Reading a nanobody interface with a TRAM domain-containing protein

The target is a TRAM domain-containing protein from unclassified Armatimonadota, and the sequence here may be one domain of it. The site combines a patch of strands with neighbouring loops.

Target sequence: MNYNRGDEIEVIIDRDGLGADQGVGHLPDETMVIIVGAGGKVGCSVKARITAVEKTSLGASVVANASA

Starting nanobody (VHH): ELQLVESGGGLVQAGGSLTVSCAASGFPISTFDMGWSRQAPGKERELVAAIDVGGLTRYADTVKGRFTISRDNAKNTLYLQMNSLKPEDTAMYYCAAARRTNRWLHEEAYKYWGQGTQVTVSG

Here is the predicted structure of the unmutated complex.
């Protein structure tokens, strides 16, 4: 799947991330997303804008900033 | 001290199945992100399957649908079930562990490694 910097996404947060104010979720194709600004929102749907995409042998890893 | 010991490798015919195991000691695997990497001769080591602390699994496209990662927390053992094996699956298979991390899809996050178990698939 093609995910690009600047794309807007909406994801359900599966767990808190390790960094301050981070949530971790996934996209419908199972791509993992780290969302800055989504700490403490496990179980919530969060809108975010992609800031980075990394390819790994296990698939893409995406970082995004939460939107208001 | 953290230790990972792989076993169950061997010679198998193409199309066959094999399960490799990784016995962990010194830590409960339930609190670590765990993975299987493989290295064929002359190739870079590549992560082919991983399971995070929460039980979420991810697979490389080259093995998806054929390999299954699982763990048995009571036995502190990680497994890789390999079905429909191909000659290109021939490699040393390594068990790996990372302290819980957002980067469990990235091989560089894994700091603890076993010595490996050889899987050889003959055509």
């Amino acid at each position: 799947m093609n995910y690009n910097r600047g794309d807007e996404i909406e994801v359900i947060i599966d767990r808190d991330g390790l960094g301050a104010d981070q949530g971790v979720g996934h996209l419908p194709d199972e791509t993992m997303v780290i969302i800055v600004g989504a700490g403490g929102k496990v179980g919530c749907s969060v809108k975010a804008r992609i800031t980075a995409v990394e390819k790994t042998s296990l698939g893409a890893s995406v970082v995004a900033n939460a939107s208001a | 001290e953290l230790q990972l010991v792989e076993s169950g490798g061997g010679l198998v015919q193409a199309g066959g199945s094999l399960t490799v195991s990784c016995a962990a000691s010194g830590f409960p695997i339930s609190t670590f992100d765990m993975g299987w990497s493989r290295q064929a001769p002359g190739k870079e080591r590549e992560l082919v399957a991983a399971i995070d602390v929460g039980g979420l699994t991810r697979y490389a496209d080259t093995v998806k649908g054929r390999f299954t990662i699982s763990r048995d927390n009571a036995k502190n053992t990680l497994y890789l079930q390999m079905n429909s094996l191909k000659p290109e699956d021939t490699a040393m298979y390594y068990c790996a562990a990372a302290r819980r991390t957002n980067r469990w899809l990235h091989e560089e996050a894994y700091k603890y490694w076993g010595q490996g178990t050889q899987v050889t698939v003959s055509g």

Every structure here is modelled, and every binding outcome is predicted from those models rather than measured. Numbering is sequential along each chain, not by an antibody scheme.

At the start, the binder's CDR3 lies against the target's hydrophobic L18, M32, I34 and L58. Framework L47 also rests on target L58 and makes a backbone hydrogen bond to target S57. In CDR2, binder D52 and R58 form salt bridges with target R15 and E30, respectively. Each variant is made from, and compared with, the best design so far, called the parent sequence.

1. In CDR3, binder N102 hydrogen-bonds to target Q22 and the L18 backbone while touching L18 and I34, and binder R103 forms a salt bridge with target E54. Would N102D/R103Y be expected to raise or lower binding? Raise it, most likely, and this becomes the parent sequence. D102 keeps the backbone bond and gains a salt bridge with target R15, Y103 settles on target I34, and binder H106 reaches target S61. The new charge pair and aromatic packing may outweigh the lost bridge and binder E108's approach to the like-charged target E54, but neither substitution can be credited alone.

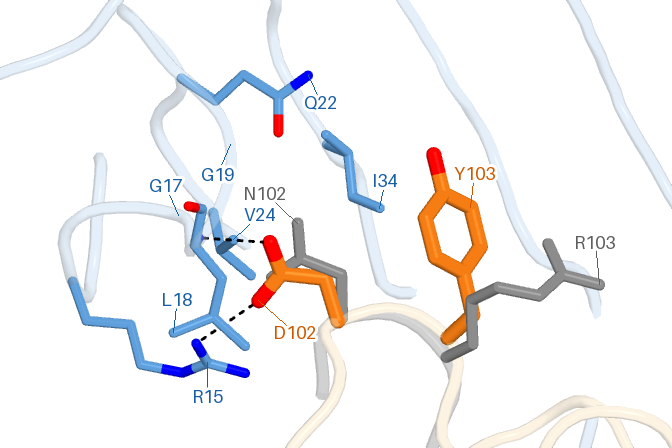
N102D/R103Y, with old side chains in gray, new ones in orange, and target residues including R15, L18, Q22 and I34 in blue. Throughout, dashed lines are the polar contacts of just the one model drawn; the text follows the consensus of the predictions, so the two can differ.

2. Binder R100, in CDR3, rests on target L18, close to the positive charge of target R15. Does the R100Y variant bind more tightly than the parent sequence? No, it is predicted to bind less tightly. Tyrosine hydrogen-bonds to R15 but gives up L18, which suggests that the packing is worth more than relief from repulsion.

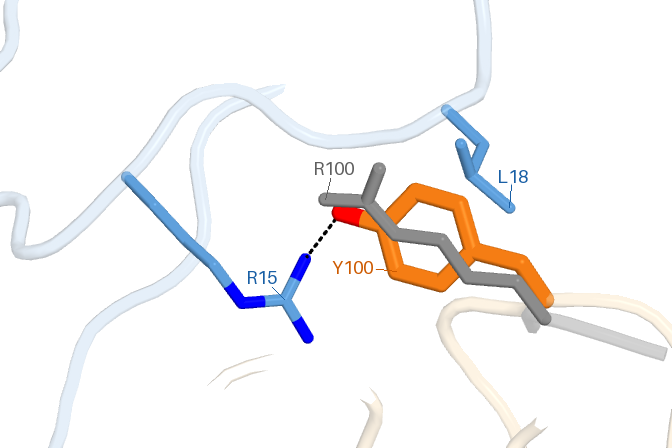
R100Y beside target R15 and L18.

3. Binder Y59, in CDR2, only grazes target L58, whereas D102 engages target R15, G17, L18 and I34. Does Y59W/D102T make a better binder? No, a far worse one is predicted. The variant finds no reliable placement on the target. Losing aspartate's charge is a plausible cause, though the bulky tryptophan may contribute.

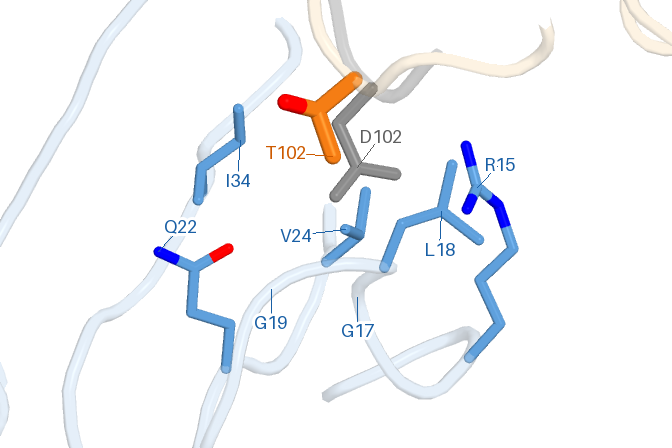
D102T laid onto the parent's pose, near target R15, L18, Q22 and I34.

4. Binder L105, in CDR3, lies against target M32 and L58. True or false: L105R would boost affinity. False; predicted affinity falls sharply. The modelled arrangement is too uncertain to show new contacts, but a charged side chain probably fits poorly between these hydrophobic neighbours.

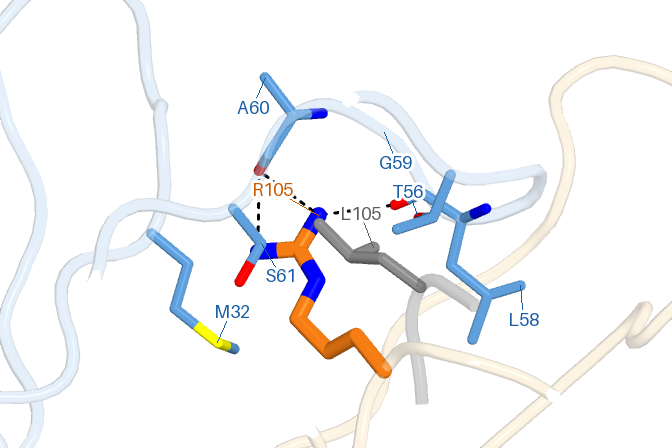
L105R among target M32, T56, L58 and S61.

5. Binder T101, in CDR3, just brushes target L18. Should the longer side chain of T101M raise or lower binding? Lower it greatly, most likely. No convincing complex emerges. Threonine may help shape the loop, or there may be little room for anything larger.

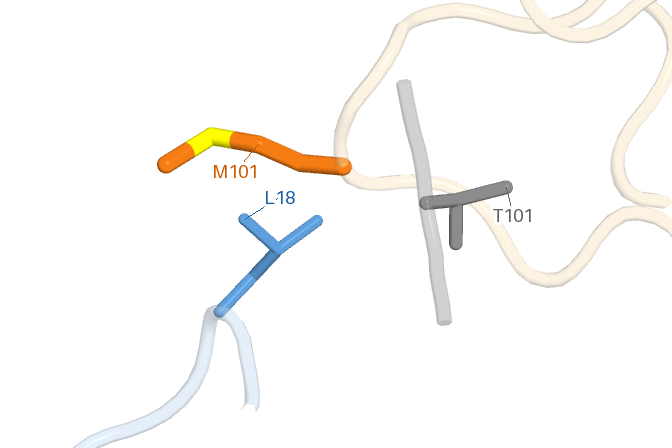
T101M laid onto the parent's pose beside target L18.

6. T101F/H106S changes that same light contact along with CDR3's H106, which leans on target E54, T56 and S61 and hydrogen-bonds to S61. Does this variant bind more tightly? No, far less tightly in the prediction, and its position is unresolved. Serine may be too short to replace histidine, and phenylalanine may disturb the loop; the two effects cannot be separated here.

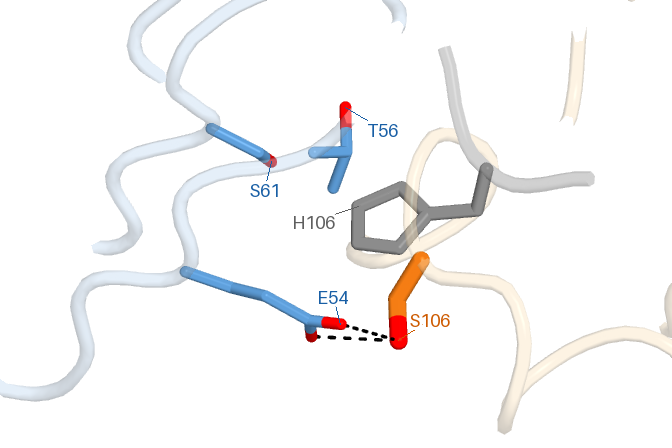
H106S facing target E54, T56 and S61.

7. Binder A50, in CDR2, makes only slight contact with target L58. Does A50V improve the binder? No, it is predicted to be worse. Valine does pack against that leucine, but binder R58 loses its packing against target E30. The added bulk may gain one contact by unsettling others, though the contacts alone do not establish the cause.

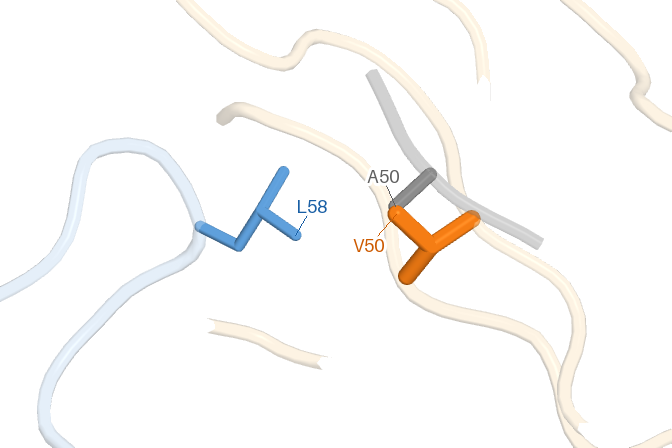
A50V next to target L58.

8. Binder G54, in CDR2, has no consistent contact with the target. True or false: G54D would increase affinity. True, predicted affinity goes up, and the substitution joins the parent sequence. D54 only skims target R15, so the benefit may come from electrostatic attraction, which needs no close packing. Binder R58 loses its packing on target E30 here too, making that loss alone a weak explanation for A50V.

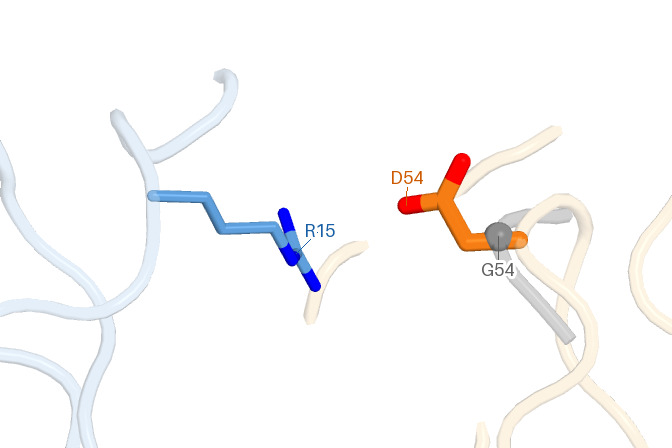
G54D near target R15.

9. Binder D102 still pairs with target R15 and hydrogen-bonds to the target's L18 backbone. Would D102P be expected to raise or lower binding? Lower it, and by a wide margin. Proline retains only the contact with target I34, while binder Y103 shifts from I34 to target V63. This single substitution argues for aspartate's polar interactions, although proline's ring may also distort the loop.

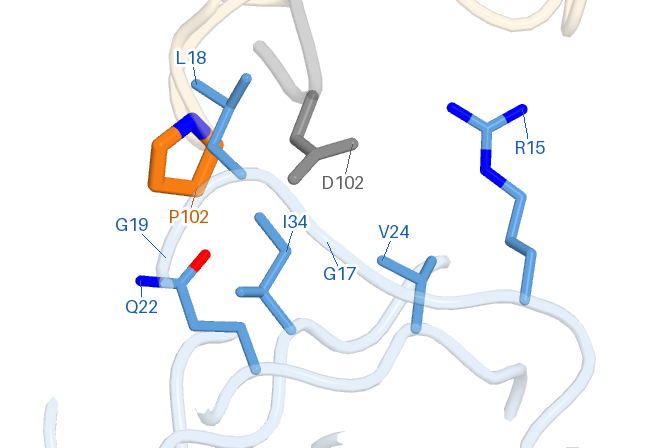
D102P with target R15, G17, L18 and I34.

10. Binder R58 hydrogen-bonds to the backbone of target E30 and rests on target L58, which binder Y59 grazes. Does the R58H/Y59W variant bind more tightly than the parent sequence? No, less tightly, as modelled. Both new residues make only glancing contacts, although binder L56 now meets target H26. Histidine's failure to keep the backbone bond is a likely cost, with tryptophan's share unknown.

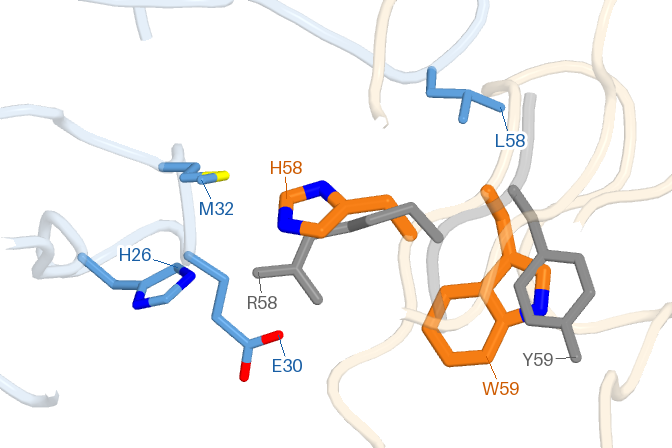
R58H/Y59W beside target H26, E30, M32 and L58.

11. D102V/L105I replaces the aspartate paired with target R15 and the leucine lying on target M32 and L58. Does it make a better binder? No, the prediction is a worse one. I105 keeps both of leucine's partners, while V102 touches target Q22, V24 and I34 without the salt bridge or backbone bond. New bridges, from binder D33 to target R15 and binder R100 to target D16, may partly offset that loss.

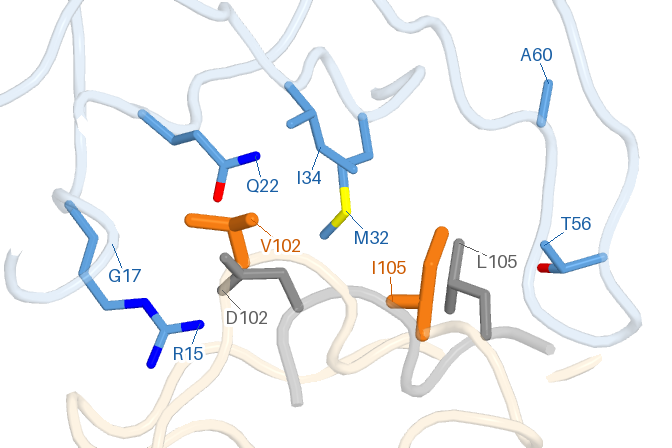
D102V/L105I among target R15, Q22, M32, I34 and T56.

12. Binder R100 and D102 both touch target L18 and sit near target R15, one with like charge and one with opposite. True or false: R100Y/D102I would boost affinity. False; computed affinity drops steeply, with no dependable bound structure. The pair combines an already unfavorable substitution with removal of the aspartate, probably weakening two neighbouring holds on the target.

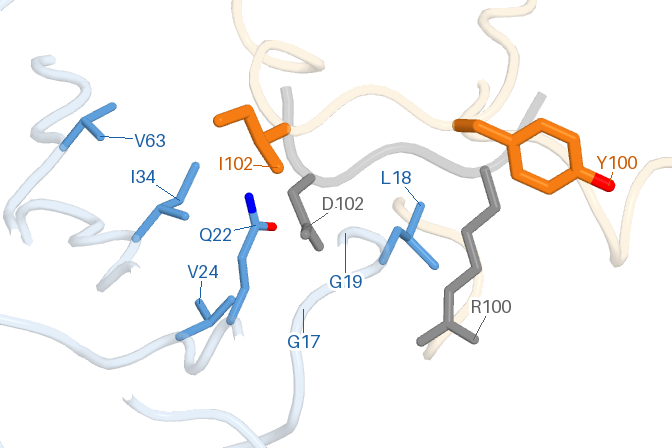
R100Y/D102I near target L18, Q22, V24, I34 and V63.

13. T101Y puts an aromatic ring where the binder's threonine brushes target L18, while still offering a hydroxyl. Would that raise or lower binding? Lower it substantially, most likely. The model cannot place this variant with confidence. A hydroxyl on a large ring apparently cannot stand in for threonine's compact, branched shape.

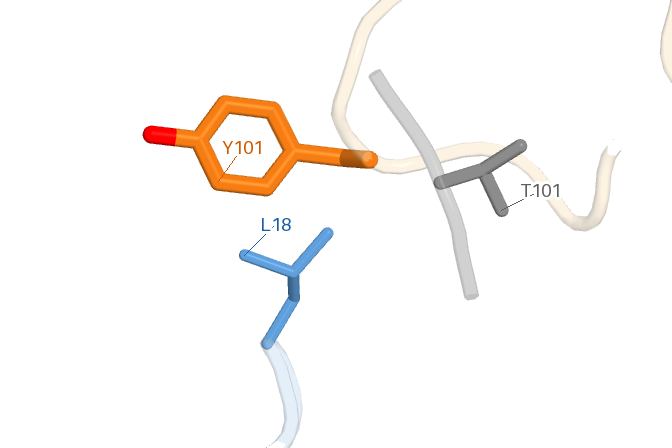
T101Y laid onto the parent's pose next to target L18.

14. D102N/H106L restores the starting asparagine in place of target R15's partner and replaces the histidine bonded to target S61. Does this variant bind more tightly? No, it is predicted to bind far less tightly. N102 hydrogen-bonds to target Q22 and the L18 backbone but forms no salt bridge, and L106 touches target E54 and T56 but loses S61. Either missing interaction could matter, since much of the packing survives.

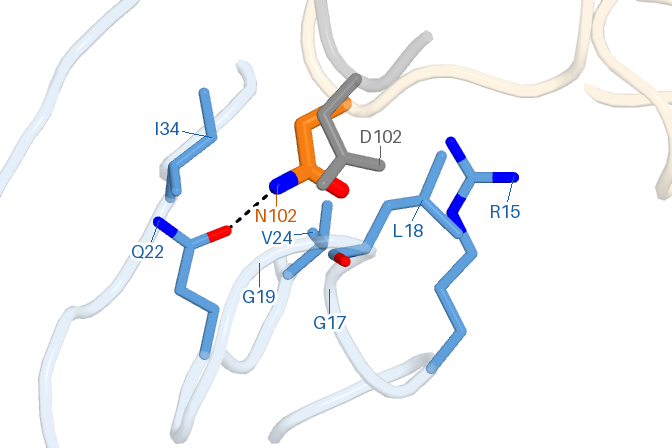
D102N with target R15, L18, Q22 and I34.

15. Binder R58 holds the backbone of target E30, and binder L105 lies on target M32 and L58. Does R58K/L105I make a better binder? Yes, it is predicted to, and both substitutions enter the parent sequence. K58 preserves the backbone bond and its contact with target L58. I105 now meets target T56, L58 and S61, while both it and binder W104 leave target M32. Isoleucine may fit this loop better, but it made different contacts alongside D102V, and lysine could also be responsible for the gain.

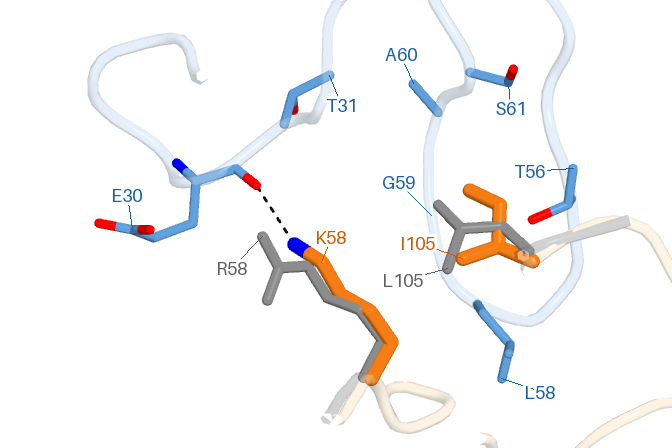
R58K/L105I beside target E30, T56, L58 and S61.

16. Binder K58 now supplies the bond to target E30, with Y59 lightly touching target L58. True or false: K58N/Y59H would boost affinity. False; predicted affinity goes far down. N58 still packs against target L58 and H59 still grazes it, but the backbone bond is gone. Asparagine, like histidine before it, probably lacks the reach, though both variants also alter position 59.

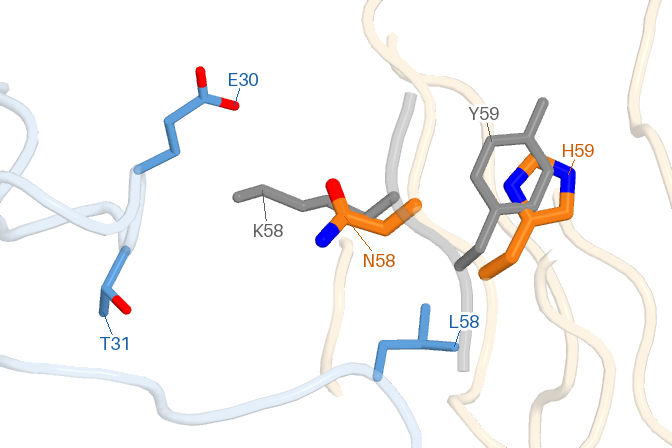
K58N/Y59H near target E30, T31 and L58.

17. Binder A50 sits at the edge of target L58, and H106 contacts target E54, T56 and S61. Would A50F/H106Q be expected to raise or lower binding? Lower it severely, with no trustworthy geometry to inspect. Phenylalanine may crowd a position where even valine is unfavorable, and glutamine may not reproduce the fit of histidine's ring.

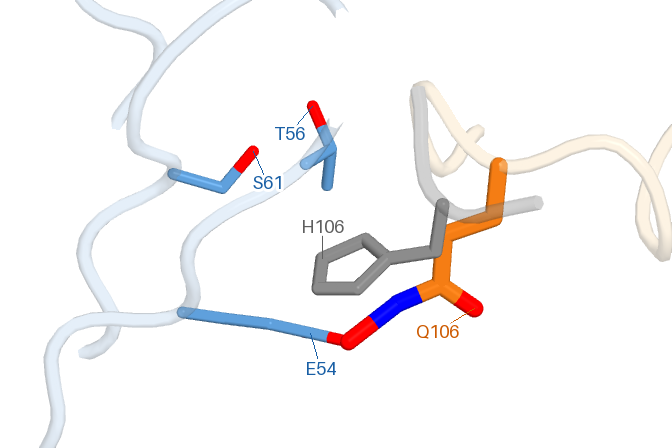
H106Q facing target E54, T56 and S61.

18. Binder D102 engages target R15, L18 and I34, while I105 rests against target T56, L58 and S61. Does the D102L/I105T variant bind more tightly than the parent sequence? No, much less tightly by prediction, and no clear binding mode appears. The likely trouble is twofold: a hydrophobic residue replaces a charge partner, and a smaller, polar one replaces hydrophobic packing.

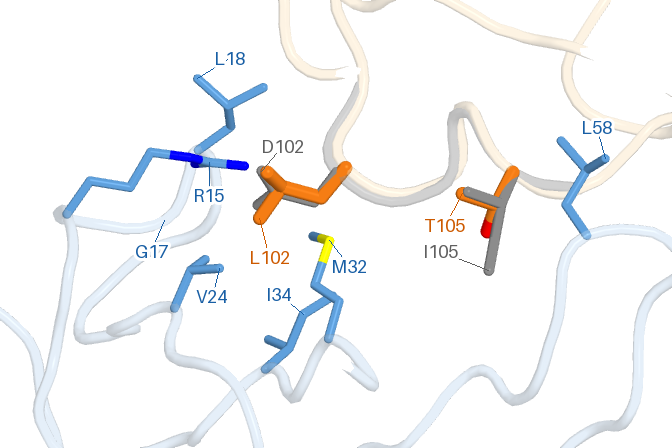
D102L/I105T laid onto the parent's pose, with target R15, L18, M32, I34 and L58.

19. T101F, this time alone, replaces the binder threonine that skims target L18. Does it improve the binder? No, a far worse binder is predicted, with no settled position on the target. Phenylalanine is thus enough to do harm without H106S. Together with methionine and tyrosine, it points to a limit on size or a role in loop shape, which the sparse contacts cannot distinguish.

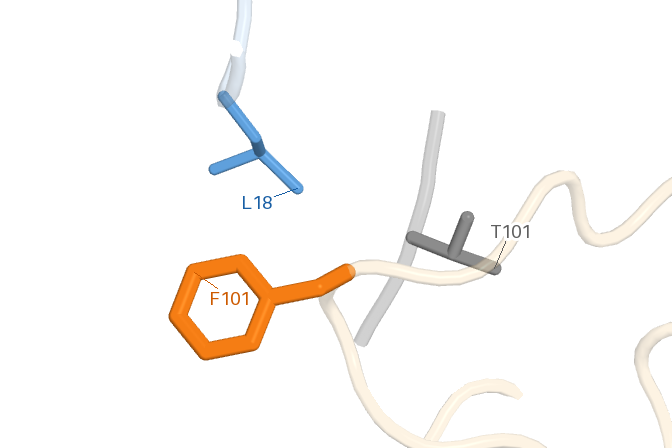
T101F laid onto the parent's pose beside target L18.

The best design is variant 15, which carries G54D/R58K/N102D/R103Y/L105I relative to the start. It is predicted to bind far better than the starting nanobody, and its modelled interface is moderately confident.

Final sequence: ELQLVESGGGLVQAGGSLTVSCAASGFPISTFDMGWSRQAPGKERELVAAIDVDGLTKYADTVKGRFTISRDNAKNTLYLQMNSLKPEDTAMYYCAAARRTDYWIHEEAYKYWGQGTQVTVSG

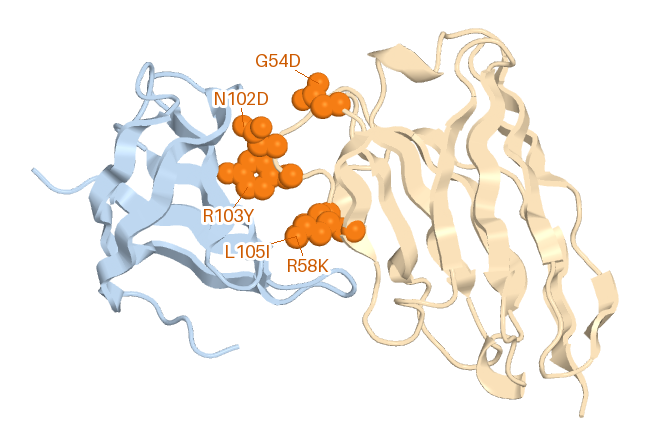
The whole final complex, with the target in pale blue, the binder in pale orange, and side chains that differ from the start as orange spheres.

What, then, does this target want from a binder? The predictions favor negative charge near target R15. Aspartate at binder position 102 pairs with it and also bonds to the target's L18 backbone, and every variant that replaces this aspartate fares worse. A second aspartate at binder position 54 helps with hardly any contact. Nearby, the favored design covers target L18 with R100, which does better than tyrosine despite its charge, and target I34 with Y103.

Around target L58, the predictions favor hydrophobic packing, supplied by binder L47 and I105, with H106 hydrogen-bonded to target S61. At binder position 58, they favor a long hydrogen-bond donor, lysine or arginine, that reaches the backbone of target E30. The preferences at binder positions 58, 103 and 106, and for isoleucine over leucine at 105, rest on paired substitutions and are less certain.

The predictions argue against arginine at binder position 105, shorter side chains at 58, and added bulk at 50 or 101. The binder's A50 and T101 scarcely touch the target, yet every variant that enlarges either is predicted to bind less well, so a light contact need not mean there is room to fill.